A site that mixes positive charge with nonpolar surface sets a binder two tasks: covering the hydrocarbon, and leaving the charged groups either water or a partner. This largely helical face of a YtzH-like protein from Bacillaceae poses both, with arginine and lysine beside methionine, proline and tyrosine.

The target sequence: MTLTTNHLLTLLQDILHEQSSELQADVSEYQQIKRLVKTMMANNSISNETLLQLLPEIYNYGRLGENAQNMEELIHSNKDNIEQWLHAIDETTLQ

The starting nanobody: QVQLVESGGGLVQSGDSLRLSCTASGRSVEDLVVGWYRQAPGKRRELVADIFPGGITMYADSVKGRFTISRDNTKDTVYLQMNSLKPEDTAVYYCNAFDGLTQRDYWGKGTQVTVSS

The predicted pose of the binder on its target:
């Protein structure tokens, strides 16, 4: 009973895309980002090298967001990073 | 079914070093995400450092350059080397293990670290 890697990536993609589009987030979304990425890192389930190297950055983003005082500013300052992460996720899931 | 025992806490002076240990039973530490968290009175529990399967480490900004997390798989033990301690590092330090296959967290009981000026 485990979600597939593609399912986890799709969930991560949906959260990141919505955050970047709306410049809005809540604590539970950051907690979910953390857990999705932590799970994929713990299981070594990502074979795409570009995405694999980005996972620690995405995890750190989730940690920062969970404790952020101003989530809009955090999303804004990370907008280029989020676009990079979304691109790498697309490359992994389109295969 | 994973048990974690912390040790190494104590009272030290500002500028001192301490090494915390977290020994696991029930699973090999090389298969878990093991992290140190801390909680000061009146504050939320915060992540200090993680070590992942495969050896990637992550640190809170407040401890980078001063703290080092490491793992000895033969002893099923994870260490937190804490250098250049400050009064702000005073907290109960907890070991956490996360199993990615079951998505379960396991927590130790914590060890007190007190840094006096």
């Amino acid at each position: 009973m485990t979600l597939t890697t593609n399912h986890l990536l799709t969930l991560l993609q949906d959260i990141l895309h919505e955050q970047s589009s709306e410049l809005q987030a809540d604590v539970s979304e950051y907690q979910q980002i953390k857990r999705l990425v932590k799970t994929m890192m713990a299981n070594n389930s990502i074979s795409n090298e570009t995405l694999l190297q980005l996972l620690p950055e995405i995890y750190n983003y989730g940690r920062l967001g969970e404790n952020a005082q101003n989530m809009e500013e955090l999303i804004h300052s990370n907008k280029d990073n989020i676009e990079q992460w979304l691109h790498a996720i697309d490359e992994t899931t389109l295969q | 079914q994973v048990q974690l025992v912390e040790s190494g806490g104590g009272l030290v002076q500002s500028g001192d070093s301490l090494r915390l240990s977290c020994t696991a039973s029930g699973r090999s530490v090389e298969d878990l995400v093991v992290g140190w968290y801390r909680q000061a009175p009146g504050k939320r529990r915060e992540l200090v450092a993680d070590i992942f399967p495969g050896g990637i480490t992550m640190y809170a900004d407040s401890v980078k350059g001063r703290f080092t997390i490491s793992r000895d798989n033969t002893k099923d033990t994870v260490y937190l080397q804490m250098n250049s301690l400050k009064p702000e590092d005073t907290a109960v330090y907890y070991c956490n293990a996360f199993d990615g296959l079951t998505q379960r967290d396991y927590w130790g009981k914590g060890t007190q670290v007190t840094v006096s000026s």

All structures and binding outcomes here come from a prediction model, not from measurement. Numbering runs sequentially along each chain, without an antibody scheme. Each mutant is made from, and compared with, the best design so far, called the template. In every contact described, the nanobody's residue comes first and its target partners follow.

We begin in CDR3, with isoleucine in place of Phe98 and glutamine in place of Gly100. The ring lies against the target's Arg35 and Lys38, and the glycine backbone hydrogen-bonds to Asn43. The pair is predicted to be strongly affinity-reducing. No reliable binding arrangement emerges, so contacts cannot tell us which replacement is responsible.

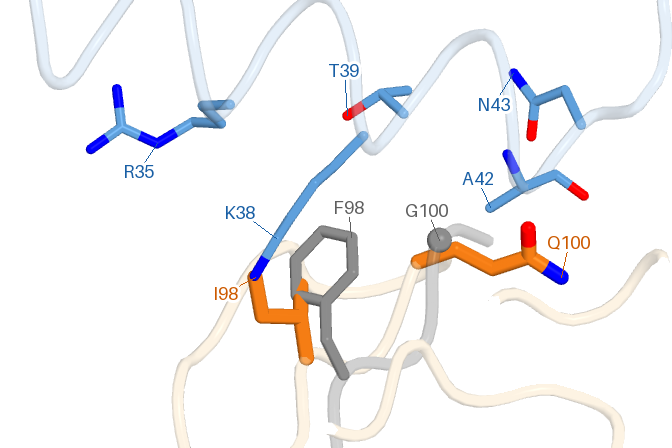
Isoleucine in place of Phe98 and glutamine in place of Gly100, old side chains gray and new ones orange, with target residues including Arg35, Lys38 and Asn43 in blue. Each close-up shows one of several predicted models, with close polar atoms joined by dashes; only those that persist from model to model count as bonds in the text.

At the same positions, take proline in place of Phe98 and alanine in place of Gly100. Modelled with the target, this mutant seems a weaker binder. Ala100 touches Ala42 and Asn43, and neighbouring contacts shift. Pro98 keeps Lys38 but misses Arg35, plausibly for lack of reach.

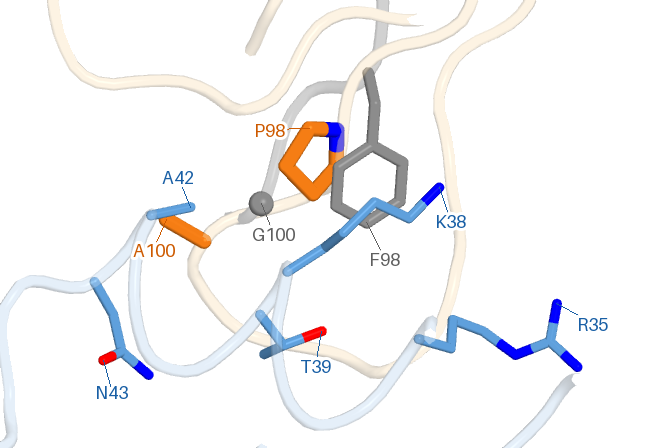
Proline in place of Phe98 and alanine in place of Gly100, near target Arg35, Lys38, Ala42 and Asn43.

In CDR2 comes isoleucine in place of Met58, with glutamine in place of the nanobody's Tyr59. The methionine rests on the target's Pro56 and Tyr59, while the replaced tyrosine only grazes Arg63. In the prediction, these changes seem not to matter for binding, and the template stays. Both new residues reproduce the old contacts, which probably explains the tie.

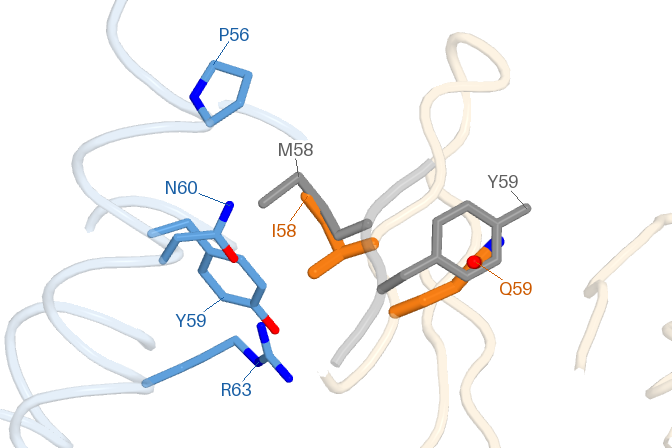
Isoleucine in place of Met58 and glutamine in place of nanobody Tyr59, near target Pro56, Tyr59 and Arg63.

Now consider methionine in place of Gly100, the partner of Asn43, and glutamine in place of Asp105, which forms a salt bridge from CDR3 to Arg35. Set against the template, this is a much weaker predicted binder. Its placement is uncertain; crowding at position 100 and the missing charge are both possible causes.

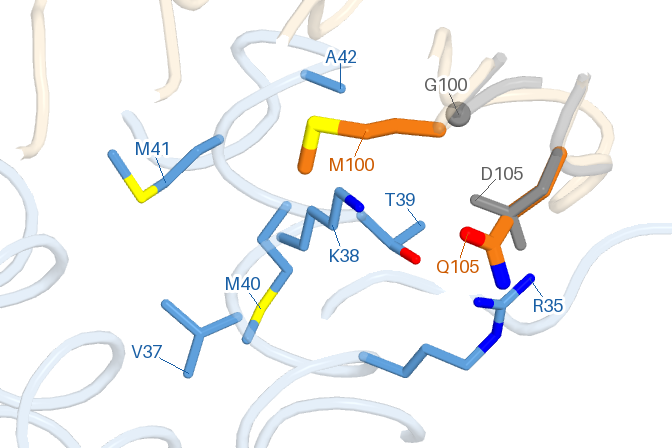
Methionine in place of Gly100 and glutamine in place of Asp105, laid onto the template's pose near target Arg35, Lys38 and Ala42.

The next mutant has proline in place of the nanobody's Tyr59, which skims Arg63, and isoleucine in place of Phe98, which covers Arg35 and Lys38. The computed effect is affinity-reducing. Pro59 makes a backbone hydrogen bond to Arg63, and the nanobody's Tyr37 and Asp50 gain polar contacts with Lys38. Apparently these do not compensate for Ile98 missing Arg35 and Gly100 releasing Asn43.

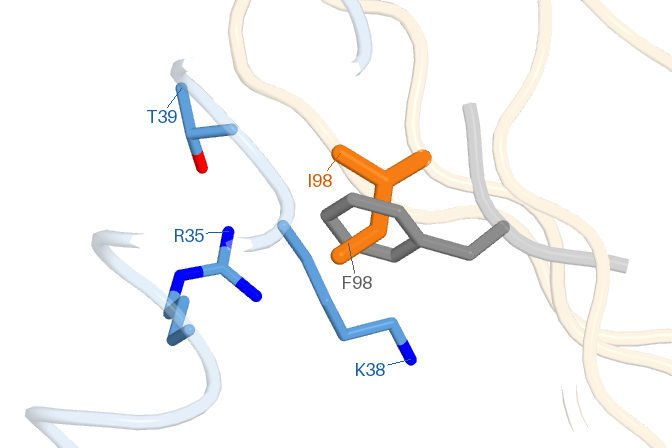
Isoleucine in place of Phe98, beside target Arg35, Lys38 and Thr39.

Tyrosine in place of Phe98 and asparagine in place of Asp105 alter both the ring and the charge that meet Arg35. In the modelled complex, binding seems far weaker. Tyr98 touches Lys38 and Ala42 and hydrogen-bonds to Thr39, but leaves Arg35. The salt bridge goes too, as does the backbone bond from Gln103 to Arg35, suggesting that abandoning this arginine is costly.

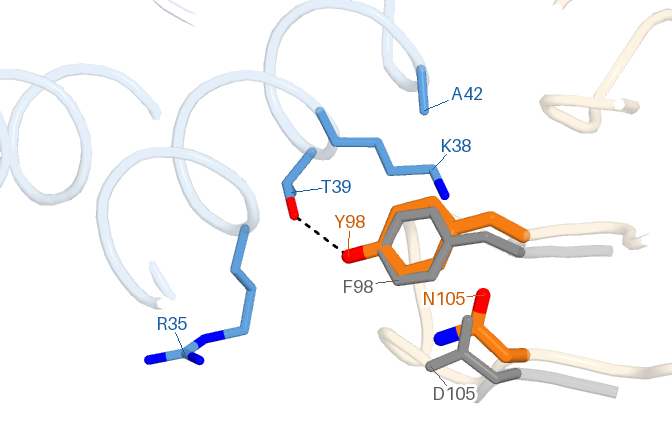
Tyrosine in place of Phe98 and asparagine in place of Asp105, near target Arg35, Lys38 and Thr39.

Next are aspartate in place of Val33 and aspartate in place of Leu101. The CDR1 valine sits against Lys38 and Ala42; the CDR3 leucine brushes Thr2 and Asn43. The pair seems to hurt predicted binding badly. There is no dependable structure to inspect, but partly buried carboxylates may lose more in hydration than a nearby lysine repays.

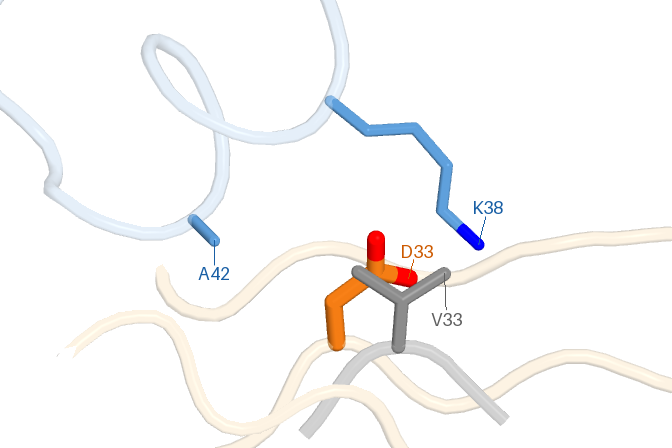
Aspartate in place of Val33, beside target Lys38 and Ala42.

Take tyrosine in place of Met58, which lies over the target's Pro56 and Tyr59, and tyrosine in place of the loosely engaged Leu101. Compared with the template, this mutant is predicted to bind more strongly, and it becomes the new template. Tyr58 keeps methionine's partners and adds Met41 and Arg63. Tyr101 touches Asn43 and hydrogen-bonds to its backbone, while Gln103 reaches Thr2 and the backbone of Leu3. A broad ring probably covers the patch at 58 better, though either replacement could supply the gain.

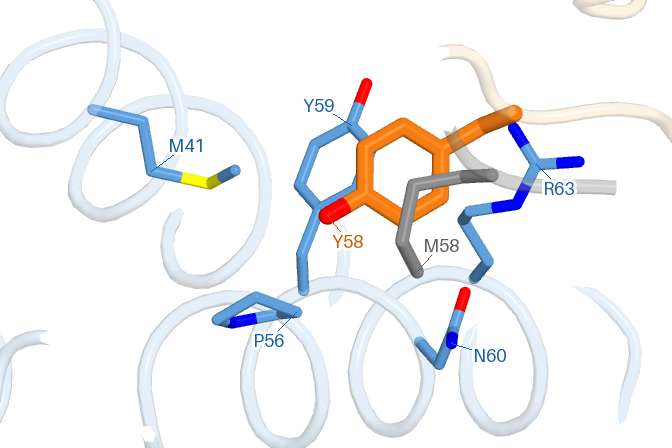
Tyrosine in place of Met58, among target Met41, Pro56, Tyr59 and Arg63.

Leucine in place of Tyr58 and aspartate in place of Tyr101 exchange the rings lying on that patch and on Asn43. The prediction marks this as strongly affinity-reducing. Leu58 retains only the target's Tyr59, Asp101 hardly reaches Asn43, and Gly100 loses its hydrogen bond. Poorer coverage in both places is the likely cause.

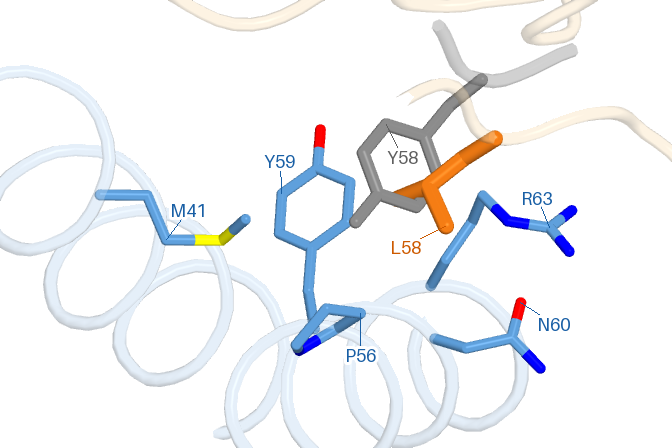
Leucine in place of Tyr58, among target Met41, Pro56, Tyr59 and Arg63.

Now put isoleucine in place of Val33, which touches Lys38, and aspartate in place of Gln103. This CDR3 glutamine lies against Thr2 and Thr39, hydrogen-bonds to the Leu3 backbone, and holds Arg35 through its own backbone. Modelled with the target, the mutant appears a much weaker binder. Its position is unresolved, so crowding at 33 or broken contacts at 103 remain conjectures.

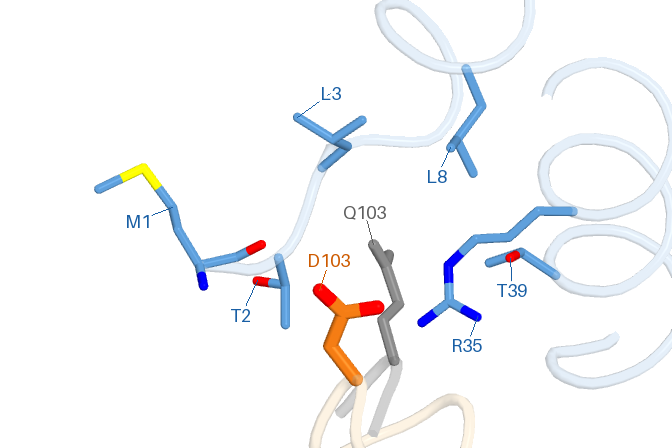
Aspartate in place of Gln103, laid onto the template's pose near target Thr2, Leu3, Arg35 and Thr39.

Phenylalanine in place of Tyr58 removes the hydroxyl from the ring spanning Met41, Pro56, Tyr59 and Arg63 of the target, while glycine in place of Tyr101 removes a side chain touching Asn43. Together they seem to help predicted binding, and both enter the template. Phe58 adds Asn60, Gly101 bonds to Asn43 through its backbone, and Ile56 settles against Met41 and Pro56. The plain ring may fit more closely, or glycine may ease the loop's approach; the pair does not separate these effects.

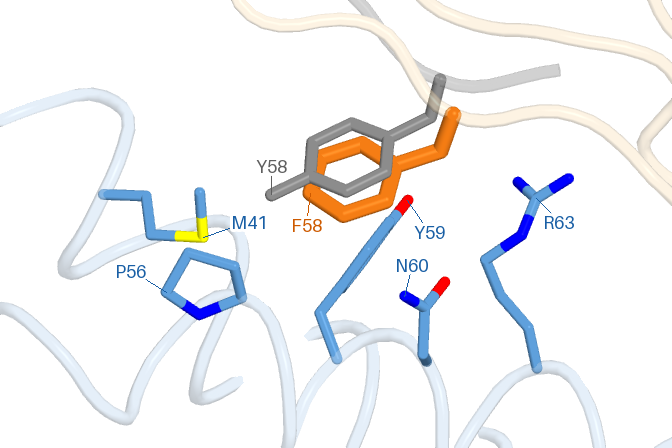
Phenylalanine in place of Tyr58, among target Met41, Pro56, Tyr59, Asn60 and Arg63.

Elsewhere in CDR2, try methionine in place of Phe52 and phenylalanine in place of Pro53. Phe52 nestles among the target's Lys38, Met41 and Tyr59, while Pro53 just reaches Ala42. Against the template, expected binding is far weaker. No trustworthy complex shows why, although a ring at 53 may be unable to stand in for one at 52.

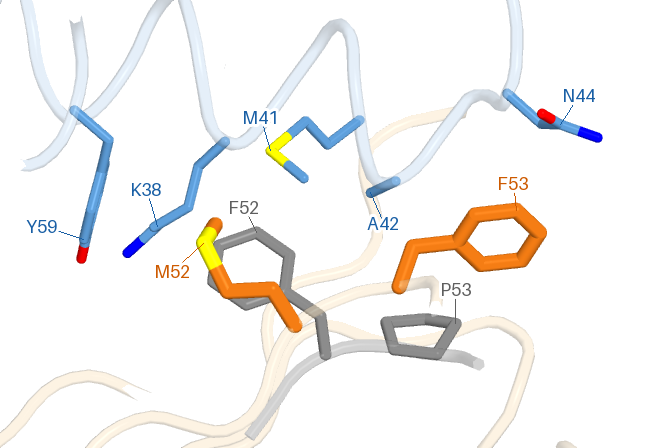
Methionine in place of Phe52 and phenylalanine in place of Pro53, near target Lys38, Met41, Ala42 and Tyr59.

Tyrosine in place of Phe52 alters that same ring, and comes with methionine in place of Phe98, which now touches Arg35, Lys38 and Thr39. The combination is computed to be strongly affinity-reducing. Met98 keeps those partners, but Tyr52 and Asp50 both lose the target's Tyr59, and Gly101 releases Asn43. The added hydroxyl may displace CDR2, though methionine could share the blame.

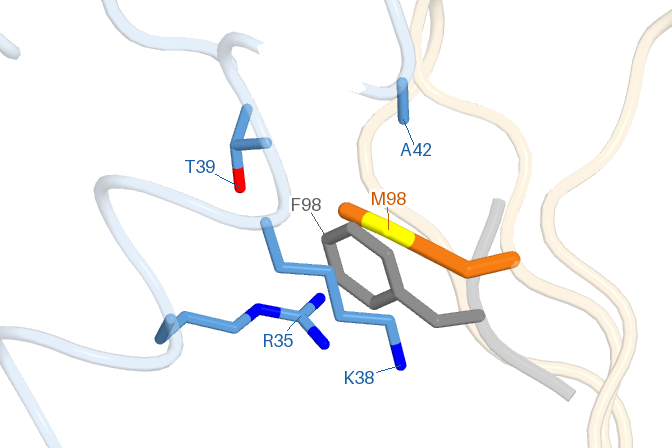
Methionine in place of Phe98, beside target Arg35, Lys38 and Thr39.

The same rings, which both touch Lys38, change again with leucine in place of Phe52 and threonine in place of Phe98. The modelled mutant seems to bind much more weakly. Leu52 keeps the target's Met41 and Tyr59 but loses Lys38. Thr98 hydrogen-bonds to Lys38 but loses Arg35 and Thr39. The new bond probably cannot repay the lost surface.

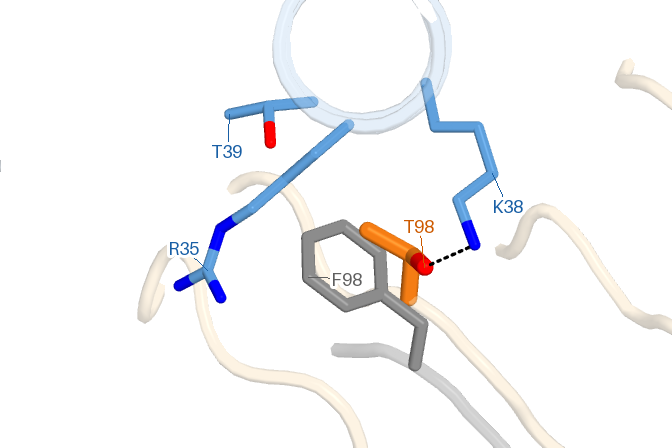
Threonine in place of Phe98, beside target Arg35, Lys38 and Thr39.

Consider alanine in place of Ile56, which leans on Met41 and Pro56, with leucine in place of Phe98 over Arg35, Lys38 and Thr39. This seems to hurt binding in the prediction. Ala56 makes no lasting contact, Leu98 keeps only Lys38, and Phe58 slips off Met41. Both new side chains appear too small for their places.

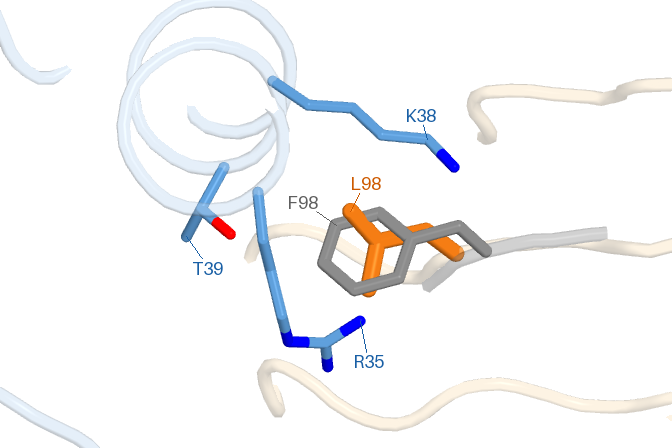
Leucine in place of Phe98, beside target Arg35, Lys38 and Thr39.

Arginine in place of Asp50 reverses the charge of a CDR2 residue hydrogen-bonded to the target's Tyr59, and glycine in place of Phe98 removes the ring beside Arg35 and Lys38. Relative to the template, predicted binding is far weaker. The nanobody sits differently, with Arg50 touching Thr10 and forming a salt bridge to Asp14, and Gly98 holding nothing steadily. Presumably the original arrangement has lost too much support.

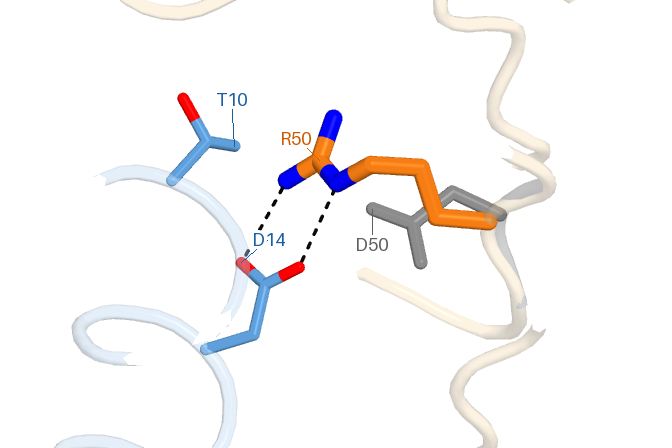
Arginine in place of Asp50, with the template laid onto the new pose near target Thr10 and Asp14.

Take leucine in place of Phe58, on the patch around Pro56, and glycine in place of Gln103, which engages Thr2, Leu3, Arg35 and Thr39. The expected effect is strongly affinity-reducing. Leu58 holds only the target's Pro56 and Tyr59, and Gly103 only the backbone bond to Arg35. Lost side-chain contact in both loops is the likely reason.

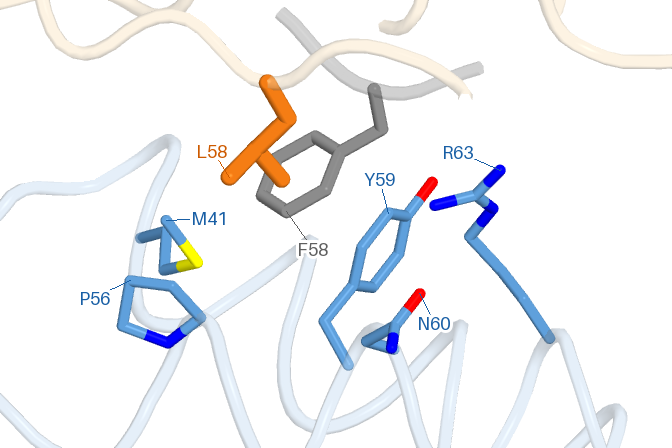
Leucine in place of Phe58, among target Met41, Pro56, Tyr59, Asn60 and Arg63.

The best design overall carries phenylalanine in place of Met58 and glycine in place of Leu101. It is predicted to bind far better than the starting nanobody, with a confidently modelled interface.

Its sequence: QVQLVESGGGLVQSGDSLRLSCTASGRSVEDLVVGWYRQAPGKRRELVADIFPGGITFYADSVKGRFTISRDNTKDTVYLQMNSLKPEDTAVYYCNAFDGGTQRDYWGKGTQVTVSS

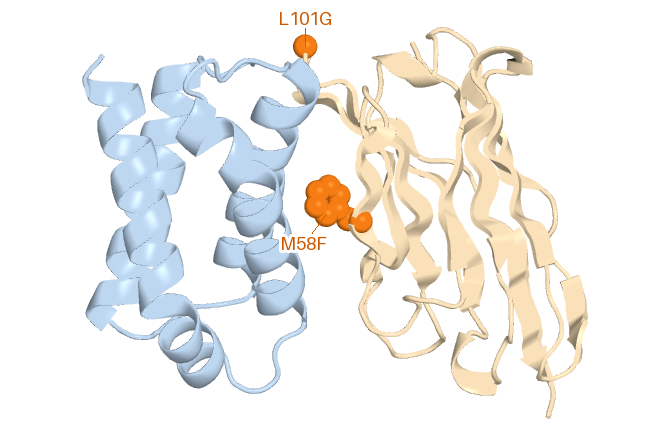
The final complex, with the target pale blue, the nanobody pale orange and side chains that differ from the start as orange spheres.

What does this target want? Because replacements come in pairs, preferences at single positions are inferences. In CDR2, the predictions favor an aromatic ring at 58, with Phe52 and Ile56 alongside, covering the target's Met41, Pro56 and Tyr59, while Asp50 hydrogen-bonds to that tyrosine. Val33 and framework Leu47 add nonpolar contact with Lys38 and Arg63, respectively. In CDR3, they favor Phe98 across Arg35, Lys38 and Thr39, a negative charge at 105 for Arg35, glutamine at 103 reaching Thr2 and Leu3, and glycines at 100 and 101 offering their backbones to Asn43.

The predictions disfavor every mutant that replaces Phe52 or Phe98, even with tyrosine, as well as those with leucine at 58, a side chain at 100, a neutral residue at 105, or aspartate at 33, 101 or 103. On this site, they favor keeping broad side-chain coverage over trading it for a new hydrogen bond or salt bridge.